# Tuning an antibody against Saci_1285

A tryptophan on a loop is the only aromatic residue in this site on UPF0201 protein Saci_1285 from *Sulfolobus acidocaldarius*. The binder is an antibody Fv.

Target: MTRVIVEAVVKPSEDKDKVINAIRNFFDFDKIREEEHGMEKLLIAESNSLTSLLKLHRLLREQRILDAARKYLMKSIVGSRITFMLNKQVAAIGKLSFIDKEHESPLGPIKVTIDYKDPVIVVDWLTPKTAKGVPLWENAIPPEE

Starting design: VH: QVQLQESGPGLVKPSETLSLTCTVSGFSLSDDDWHWVRQAPGKGLEWLGVILSNGYTRYNTPFTSRLTISVDTSKNQFSLKLSSVTAADTAVYYCARDDDEYDDHWGQGTLVTVSS VL: EIVLTQSPDFQSVTPKEKVTITCRASQSVNVPVHWYQQKPDQSPKLLIKHDSELESGIPSRFSGSGSGTDFTLTINSLEAEDAATYYCQQQYYLRWTFGQGTKLEIK

Co-folded model of the target and the binder:
């Protein structure tokens, strides 16, 4: 079943609405909730549709980072799940920066989880291979499951 | 310069497991897709499967029950095991690299004969 | 599952002739086709990538075209050294699919 979850910590020094906006810059969630984790909050945004990722799809092309992003996404596949992290401060200014380790985002990362029966279909939709910076294909949004 | 070299026994008995290793030099396994392809004598190319550096695999449908592809990044190698072989599995086996630049690299191939 | 069907399976040709090999996909998956040449007892060699882009070192007498489900490899003026088996290939969701091959011989 198709599901997208985006999580981000809100540090005590941060404005929650700005962290929500950082998420919304690339993810059109249907629901968002909070969990209290000591002095921090965890924002959990979710959607059951890949249409929630249309902004991400566009940003990957505008920034011309399809090749690099594809490597991150392919390496992040486990079973029917894709899990990756983005730099929260970069997302706040409407740009994407994929990271390997949480400390690369000083105030915590944005963690993205995508559930889809065949995740390779999602990766090929978001991040096609390119030749000379031009996508070799442009797939339609994958069908709902 | 990237080089791929297949190695393993050239003769395998029926019902046993065919086991091959591809050793990669001149490049790390970490960024590309690593494929096995075979070619029976006088026949066309047959894709067997692929492995990514994180161990994610995809197999050609007829082989899903018999084929295991694995990777050992510390040795810069990836391997093939095909169980329960018959004479129909006699072929030249190739390993191949698929990179983002579409500059495919193929090993020289190794003949594996399945015979009593 | 994509099936690539080449035509012809075999062709005996005279040097300097133009040769056309076709590759038809059982369905369009909106990905490029690649072409390989294989001489006897050798590994396959990439000739053309992305439908029409010549690989480095490949003679300009080779060309590729097509889209959708119909793709073509053309050798404009056949040389004796071009006697080989030719395969089309597509890559789709990490899977590789090859055509059955077209064998060219010199008369």
């Amino acid at each position: 079943m198709t599901r997208v979850i985006v999580e981000a910590v809100v540090k005590p020094s941060e404005d929650k609405d700005k962290v929500i906006n950082a998420i919304r810059n690339f993810f059109d969630f249907d629901k968002i909730r909070e969990e209290e984790h000591g002095m921090e909050k965890l924002l959990i945004a979710e959607s059951n549709s890949l249409t929630s990722l249309l902004k991400l799809h566009r940003l990957l092309r505008e920034q011309r980072i399809l090749d690099a992003a594809r490597k991150y996404l392919m390496k992040s596949i486990v079973g029917s799940r894709i899990t990756f992290m983005l730099n929260k401060q970069v997302a706040a200014i409407g740009k994407l920066s994929f990271i390997d380790k949480e400390h690369e985002s000083p105030l915590g990362p944005i963690k993205v989880t995508i559930d889809y029966k065949d995740p390779v279909i999602v990766v090929d939709w978001l991040t096609p291979k390119t030749a000379k910076g031009v996508p070799l294909w442009e797939n339609a949004i994958p069908p709902e499951e | 310069q990237v080089q791929l070299q297949e190695s393993g026994p050239g003769l395998v008995k029926p019902s046993e497991t065919l086991s091959l290793t591809c050793t990669v030099s001149g490049f790390s396994l970490s960024d590309d897709d690593w494929h096995w392809v075979r070619q029976a004598p006088g026949k066309g190319l047959e894709w067997l499967g692929v492995i990514l550096s994180n161990g994610y695999t995809r197999y050609n449908t007829p082989f899903t029950s018999r084929l295991t592809i694995s990777v050992d990044t510390s040795k810069n190698q990836f391997s093939l095991k095909l169980s329960s072989v018959t004479a129909a599995d006699t072929a030249v086996y190739y390993c191949a690299r698929d990179d983002d630049e579409y500059d495919d690299h193929w090993g020289q191939g190794t003949l594996v004969t399945v015979s009593s | 599952e994509i099936v690539l069907t080449q035509s012809p399976d075999f062709q005996s040709v005279t040097p300097k002739e133009k040769v056309t090999i076709t590759c038809r996909a059982s369905q369009s998956v909106n990905v490029p086709v690649h072409w390989y040449q294989q001489k006897p007892d050798q590994s396959p060699k990439l000739l053309i990538k992305h439908d029409s882009e010549l690989e480095s070192g490949i003679p300009s007498r080779f060309s590729g075209s097509g889209s959708g489900t119909d793709f073509t490899l053309t050798i404009n003026s056949l040389e004796a050294e071009d006697a080989a088996t030719y395969y089309c290939q597509q890559q789709y969701y990490l899977r590789w699919t090859f055509g059955q091959g077209t064998k060219l011989e010199i008369k």

All structures and outcomes here are computed predictions about the interface, not measurements. Binder residues carry VH or VL, numbered sequentially along each chain; unprefixed residues are the target's. Each step modifies the baseline, the best design so far.

## Step 1

Neither VH Glu101 (CDR-H3) nor VL Asp51 (CDR-L2) steadily touches the target. Does VH Glu101Tyr/VL Asp51Asn make the binder less sticky?

Result: Yes, slightly, by prediction, so the baseline stays. Neither new residue makes steady contact. Lost packing elsewhere, against Lys75 and Leu136, may outweigh the polar contacts gained.

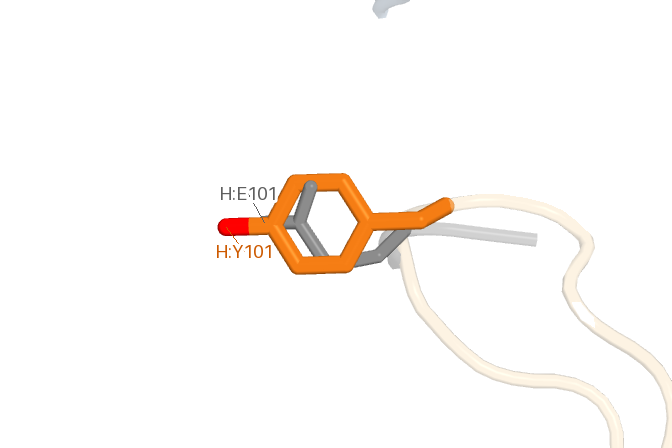
VH Glu101Tyr, old side chain gray and new orange, with no target residues (blue in other close-ups) near enough to draw. Here and below, any dashes link polar atoms that lie close in one sampled model; the description keeps to bonds found in a majority of the models.

## Step 2

VH Glu101 has no steady partner. Would VH Glu101Tyr alone hurt the binder's grip?

Result: No, predicted binding holds steady, and the baseline stays. The tyrosine only grazes Lys71, probably too lightly to matter.

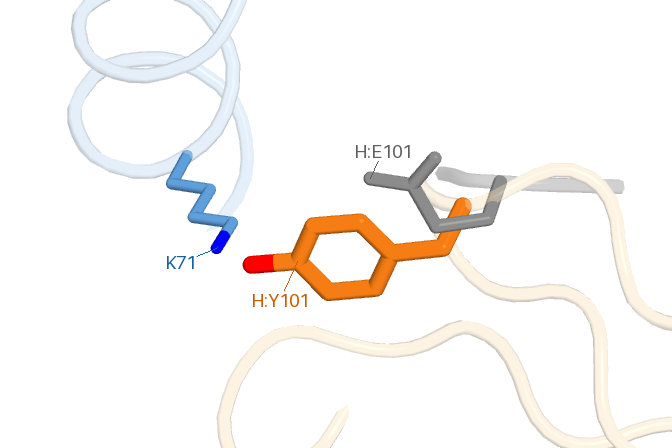
VH Glu101Tyr beside Lys71.

## Step 3

VH Asp32 (CDR-H1) lacks steady contacts, while VH Tyr102 (CDR-H3) rests against Lys129 and Leu136. How does VH Asp32Gly/VH Tyr102Asp stack up against the baseline?

Result: Roughly level in predicted binding, and not kept. Neither new residue engages the target, but VH Asp100 gains salt bridges to Arg70 and Lys129, perhaps offsetting the lost packing.

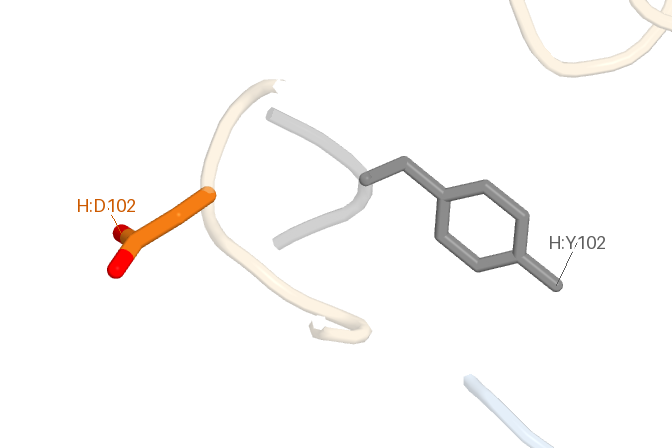
VH Tyr102Asp, with the old binder laid onto the new pose.

## Step 4

VH Tyr56 (CDR-H2) lies against Ile77 and Val120, and VL Gln91 (CDR-L3) brushes Lys129. Is the binder less sticky with VH Tyr56Leu/VL Gln91Asp?

Result: Yes, far less by prediction, and the pair is dropped. The leucine reaches only Ile77, the aspartate grazes Trp137, and the pose shifts, separating VH Asn54 from Lys75. The broad ring may brace CDR-H2, though either replacement could be responsible.

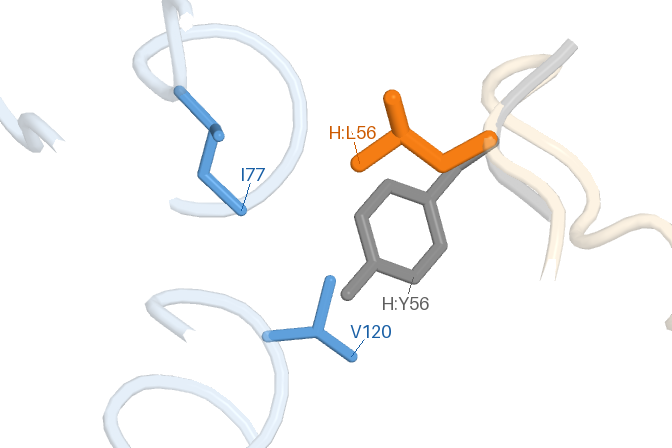
VH Tyr56Leu with Ile77 and Val120, the old binder laid onto the new pose.

## Step 5

VH Ser53 (CDR-H2) skims Lys75, while VL Tyr93 (CDR-L3) sits against Val120, Ile121 and Asp124. Would VH Ser53Gly/VL Tyr93His loosen the grip?

Result: No, predicted binding improves, making this the baseline. The glycine has no steady contact. The histidine nestles against Ile121 and Asp124 and hydrogen-bonds to the latter. A compact donor plausibly suits that carboxylate, but neither replacement is tested alone.

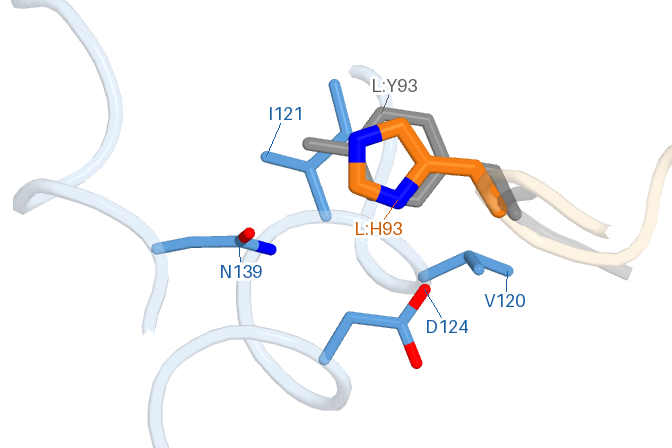
VL Tyr93His with Val120, Ile121, Asp124 and Asn139.

## Step 6

VH Asp33 (CDR-H1) just reaches Lys129. How does VH Asp33Tyr compare with the baseline?

Result: Ahead in predicted binding, and carried forward. The tyrosine covers Met74 and hydrogen-bonds to Arg70, which also gains a salt bridge from VH Asp100. A ring tipped with a hydroxyl seems suited to a nonpolar methionine beside an arginine.

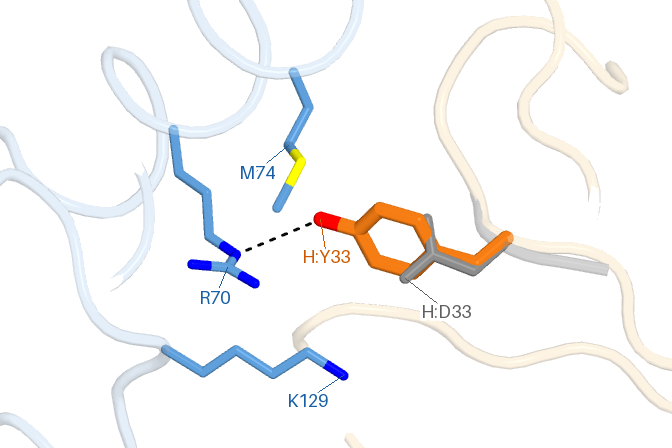
VH Asp33Tyr with Arg70, Met74 and Lys129.

## Step 7

VH Arg58 (CDR-H2) forms a salt bridge with Asp118 and touches Val120; VL Val31 (CDR-L1) leans on Trp137. Does VH Arg58Tyr/VL Val31Tyr reduce stickiness?

Result: No, it is predicted to be about equally sticky, and the baseline stays. VH Tyr58 hydrogen-bonds to Asp118, and VL Tyr31 to Asp124, Trp137 and Asn139. These gains may merely repay the salt bridge and other contacts lost.

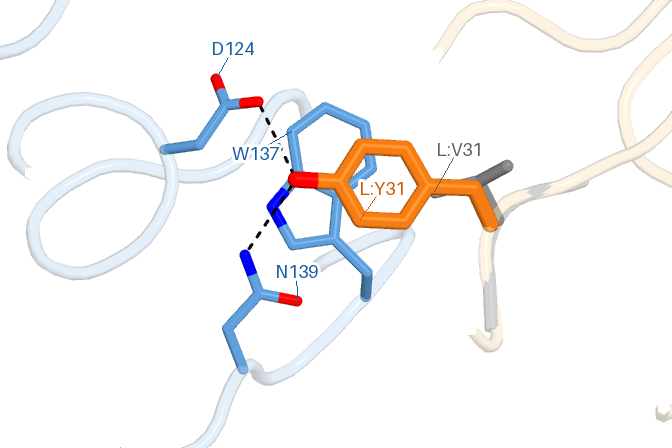
VL Val31Tyr with Asp124, Trp137 and Asn139.

## Step 8

VH Asn54 (CDR-H2) hydrogen-bonds to the backbone of Lys75 and Ile77, while VL His50 (CDR-L2) contacts Leu136. Would VH Asn54Met/VL His50Tyr hurt the grip?

Result: Yes, predicted binding weakens slightly, so neither is kept. The tyrosine adds contact with Ala131, but the methionine only brushes Lys75. Losing the amide's backbone bonds is a likely cost.

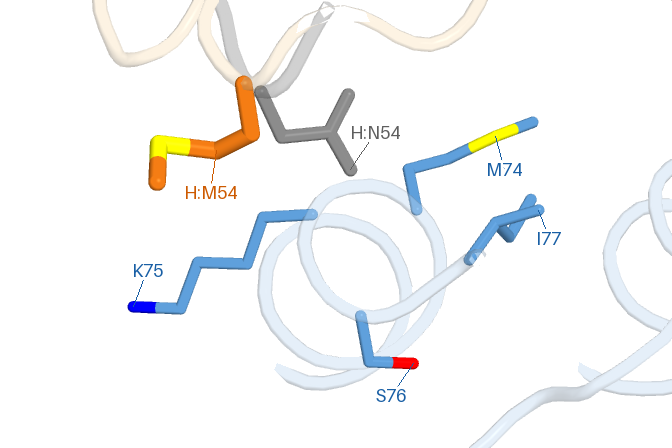
VH Asn54Met with Met74, Lys75, Ser76 and Ile77.

## Step 9

VH Tyr33 touches Met74 and hydrogen-bonds to Arg70. Where does VH Tyr33Trp stand against the baseline?

Result: Behind in predicted binding, so tyrosine stays. Tryptophan still covers Met74, but Arg70 loses both that hydrogen bond and its salt bridge to VH Asp100. The bulkier ring may unsettle its neighbors.

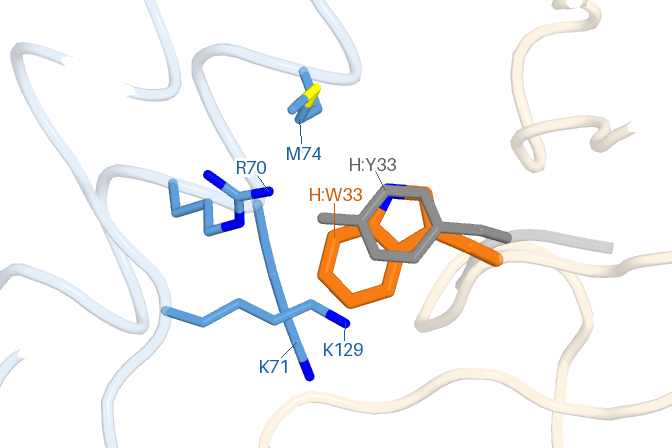
VH Tyr33Trp with Arg70, Lys71, Met74 and Lys129.

## Step 10

VH Tyr33 engages Arg70 and Met74, while VL His93 touches Val120 and Ile121 and hydrogen-bonds to Asp124. Does VH Tyr33Glu/VL His93Asn leave the binder less sticky?

Result: Yes, predicted binding falls sharply, and both are dropped. The glutamate pairs with Lys129 but abandons Met74 and Arg70, and the asparagine makes only glancing contacts. Loosening two patches at once probably explains the fall.

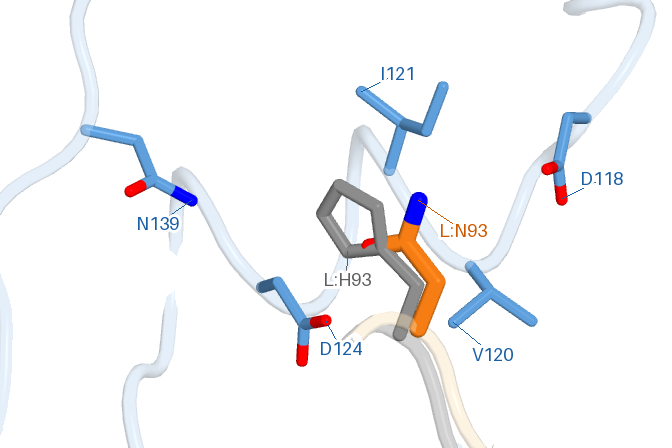
VL His93Asn with Asp118, Val120, Ile121 and Asp124.

## Step 11

VH Asn54 holds the backbone of Lys75 and Ile77. Would VH Asn54Gln weaken the grip?

Result: No, binding is expected to hold steady, and asparagine stays. Glutamine keeps both hydrogen bonds and adds one to the Met74 backbone, while VH Tyr33 loses its bond to Arg70. Either amide appears to serve.

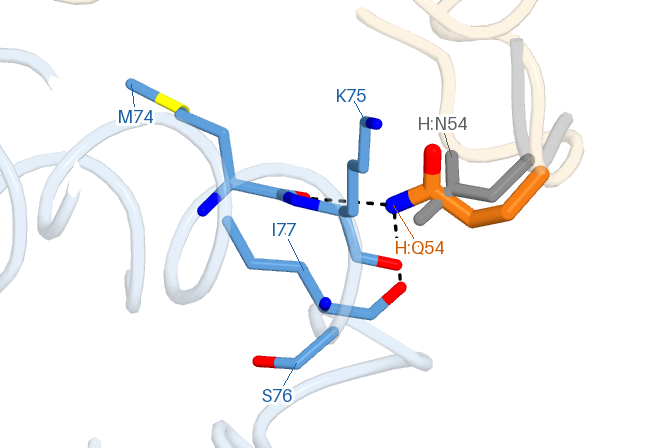
VH Asn54Gln with Met74, Lys75, Ser76 and Ile77.

## Step 12

VL Asn30 (CDR-L1) grazes Leu136 and Trp137. How does VL Asn30Val fare against the baseline?

Result: Roughly level in modelled binding, and not adopted. Valine touches the same pair just as lightly, suggesting a peripheral position.

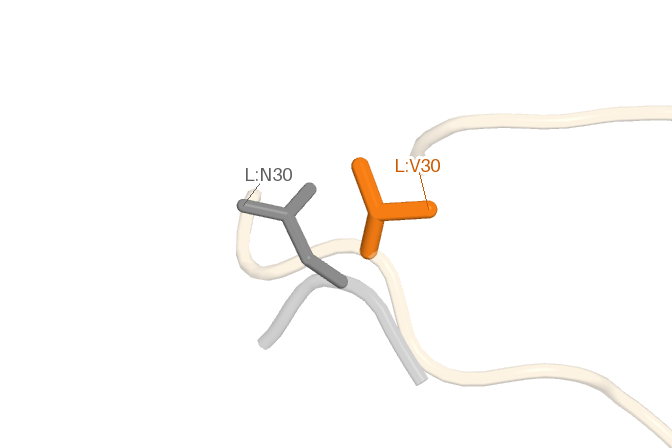
VL Asn30Val, with no target residue near enough to draw.

## Step 13

VH Tyr102 rests against Lys129 and Leu136, while VL Glu53 (CDR-L2) has no steady partner. Is VH Tyr102Asp/VL Glu53Ile less sticky?

Result: No, it is predicted to be slightly stickier and becomes the baseline. The aspartate forms a salt bridge with Lys129, which it lacks in step 3, so its value may depend on its surroundings. The isoleucine makes no steady contact, though its contribution cannot be excluded.

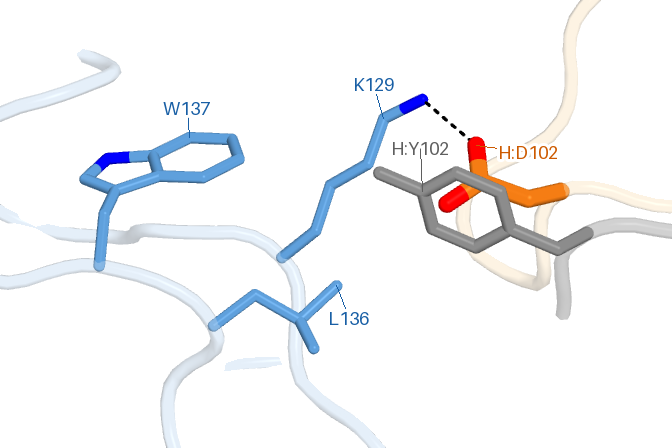
VH Tyr102Asp with Lys129, Leu136 and Trp137.

## Step 14

VH Arg58 engages Asp118 and Val120, while VL His93 contacts Ile121 and hydrogen-bonds to Asp124. Would VH Arg58Val/VL His93Asn hurt the grip?

Result: No, predicted binding holds, and the baseline stays. The valine loses both partners, perhaps offset by gains elsewhere. Unlike in step 10, the asparagine keeps the bonds to Asp124, suggesting it can replace histidine in some settings.

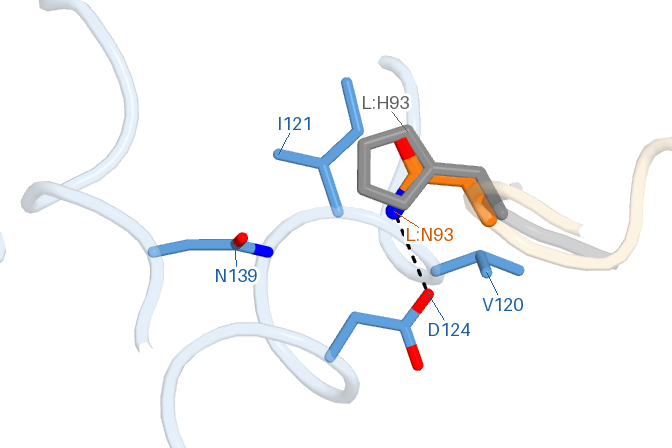
VL His93Asn with Val120, Ile121, Asp124 and Asn139.

## Step 15

In this baseline, VH Tyr33 contacts only Met74, and VL Asn30 hydrogen-bonds to the Glu138 backbone. How does VH Tyr33Thr/VL Asn30Trp stack up?

Result: Roughly level in predicted binding, and not kept. The threonine has no steady contact, and the tryptophan skims Leu136 and Trp137. VH Asp100 gains a salt bridge to Lys129, but the contacts do not clearly explain why the losses are tolerated.

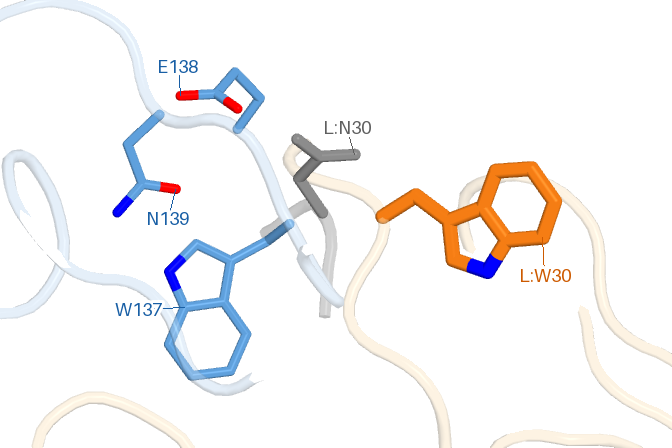
VL Asn30Trp with Trp137, Glu138 and Asn139.

## What this target wants

The best design comes from step 13 and is predicted to bind far better than the start. It carries VH Asp33Tyr/VH Ser53Gly/VH Tyr102Asp/VL Glu53Ile/VL Tyr93His.

Final design: VH: QVQLQESGPGLVKPSETLSLTCTVSGFSLSDDYWHWVRQAPGKGLEWLGVILGNGYTRYNTPFTSRLTISVDTSKNQFSLKLSSVTAADTAVYYCARDDDEDDDHWGQGTLVTVSS VL: EIVLTQSPDFQSVTPKEKVTITCRASQSVNVPVHWYQQKPDQSPKLLIKHDSILESGIPSRFSGSGSGTDFTLTINSLEAEDAATYYCQQQYHLRWTFGQGTKLEIK

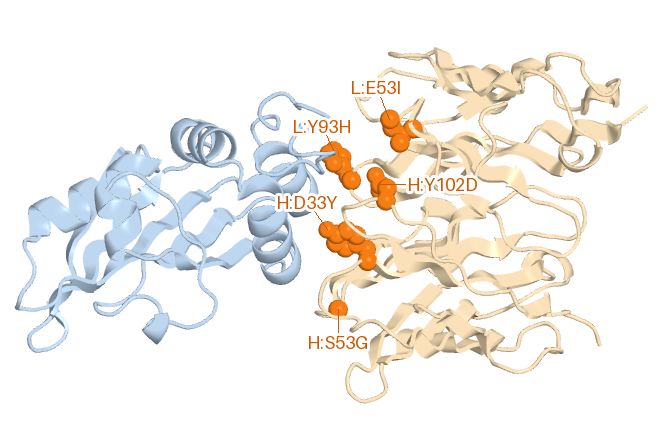
The final complex, target pale blue and binder pale orange, with side chains that differ from the start as orange spheres.

The predictions favor nonpolar cover for Met74, Ile77 and Val120, supplied by VH Tyr33, VH Leu52, VH Tyr56 and VL Leu94. VH Tyr33 is the only improvement isolated by a single replacement, although threonine is tolerated in one later pairing.

Around this patch, they favor an amide at VH 54 for the target backbone, a compact hydrogen-bonding residue at VL 93 for Asp124, and aspartates at VH 98, 100 and 102 facing Arg70, Lys71 and Lys129. Larger rings near Trp137 bring no net gain in the pairs tried.

The predictions disfavor tryptophan at VH 33. Judging only from paired replacements, they also caution against glutamate there, methionine at VH 54, and leucine at VH 56 combined with aspartate at VL 91.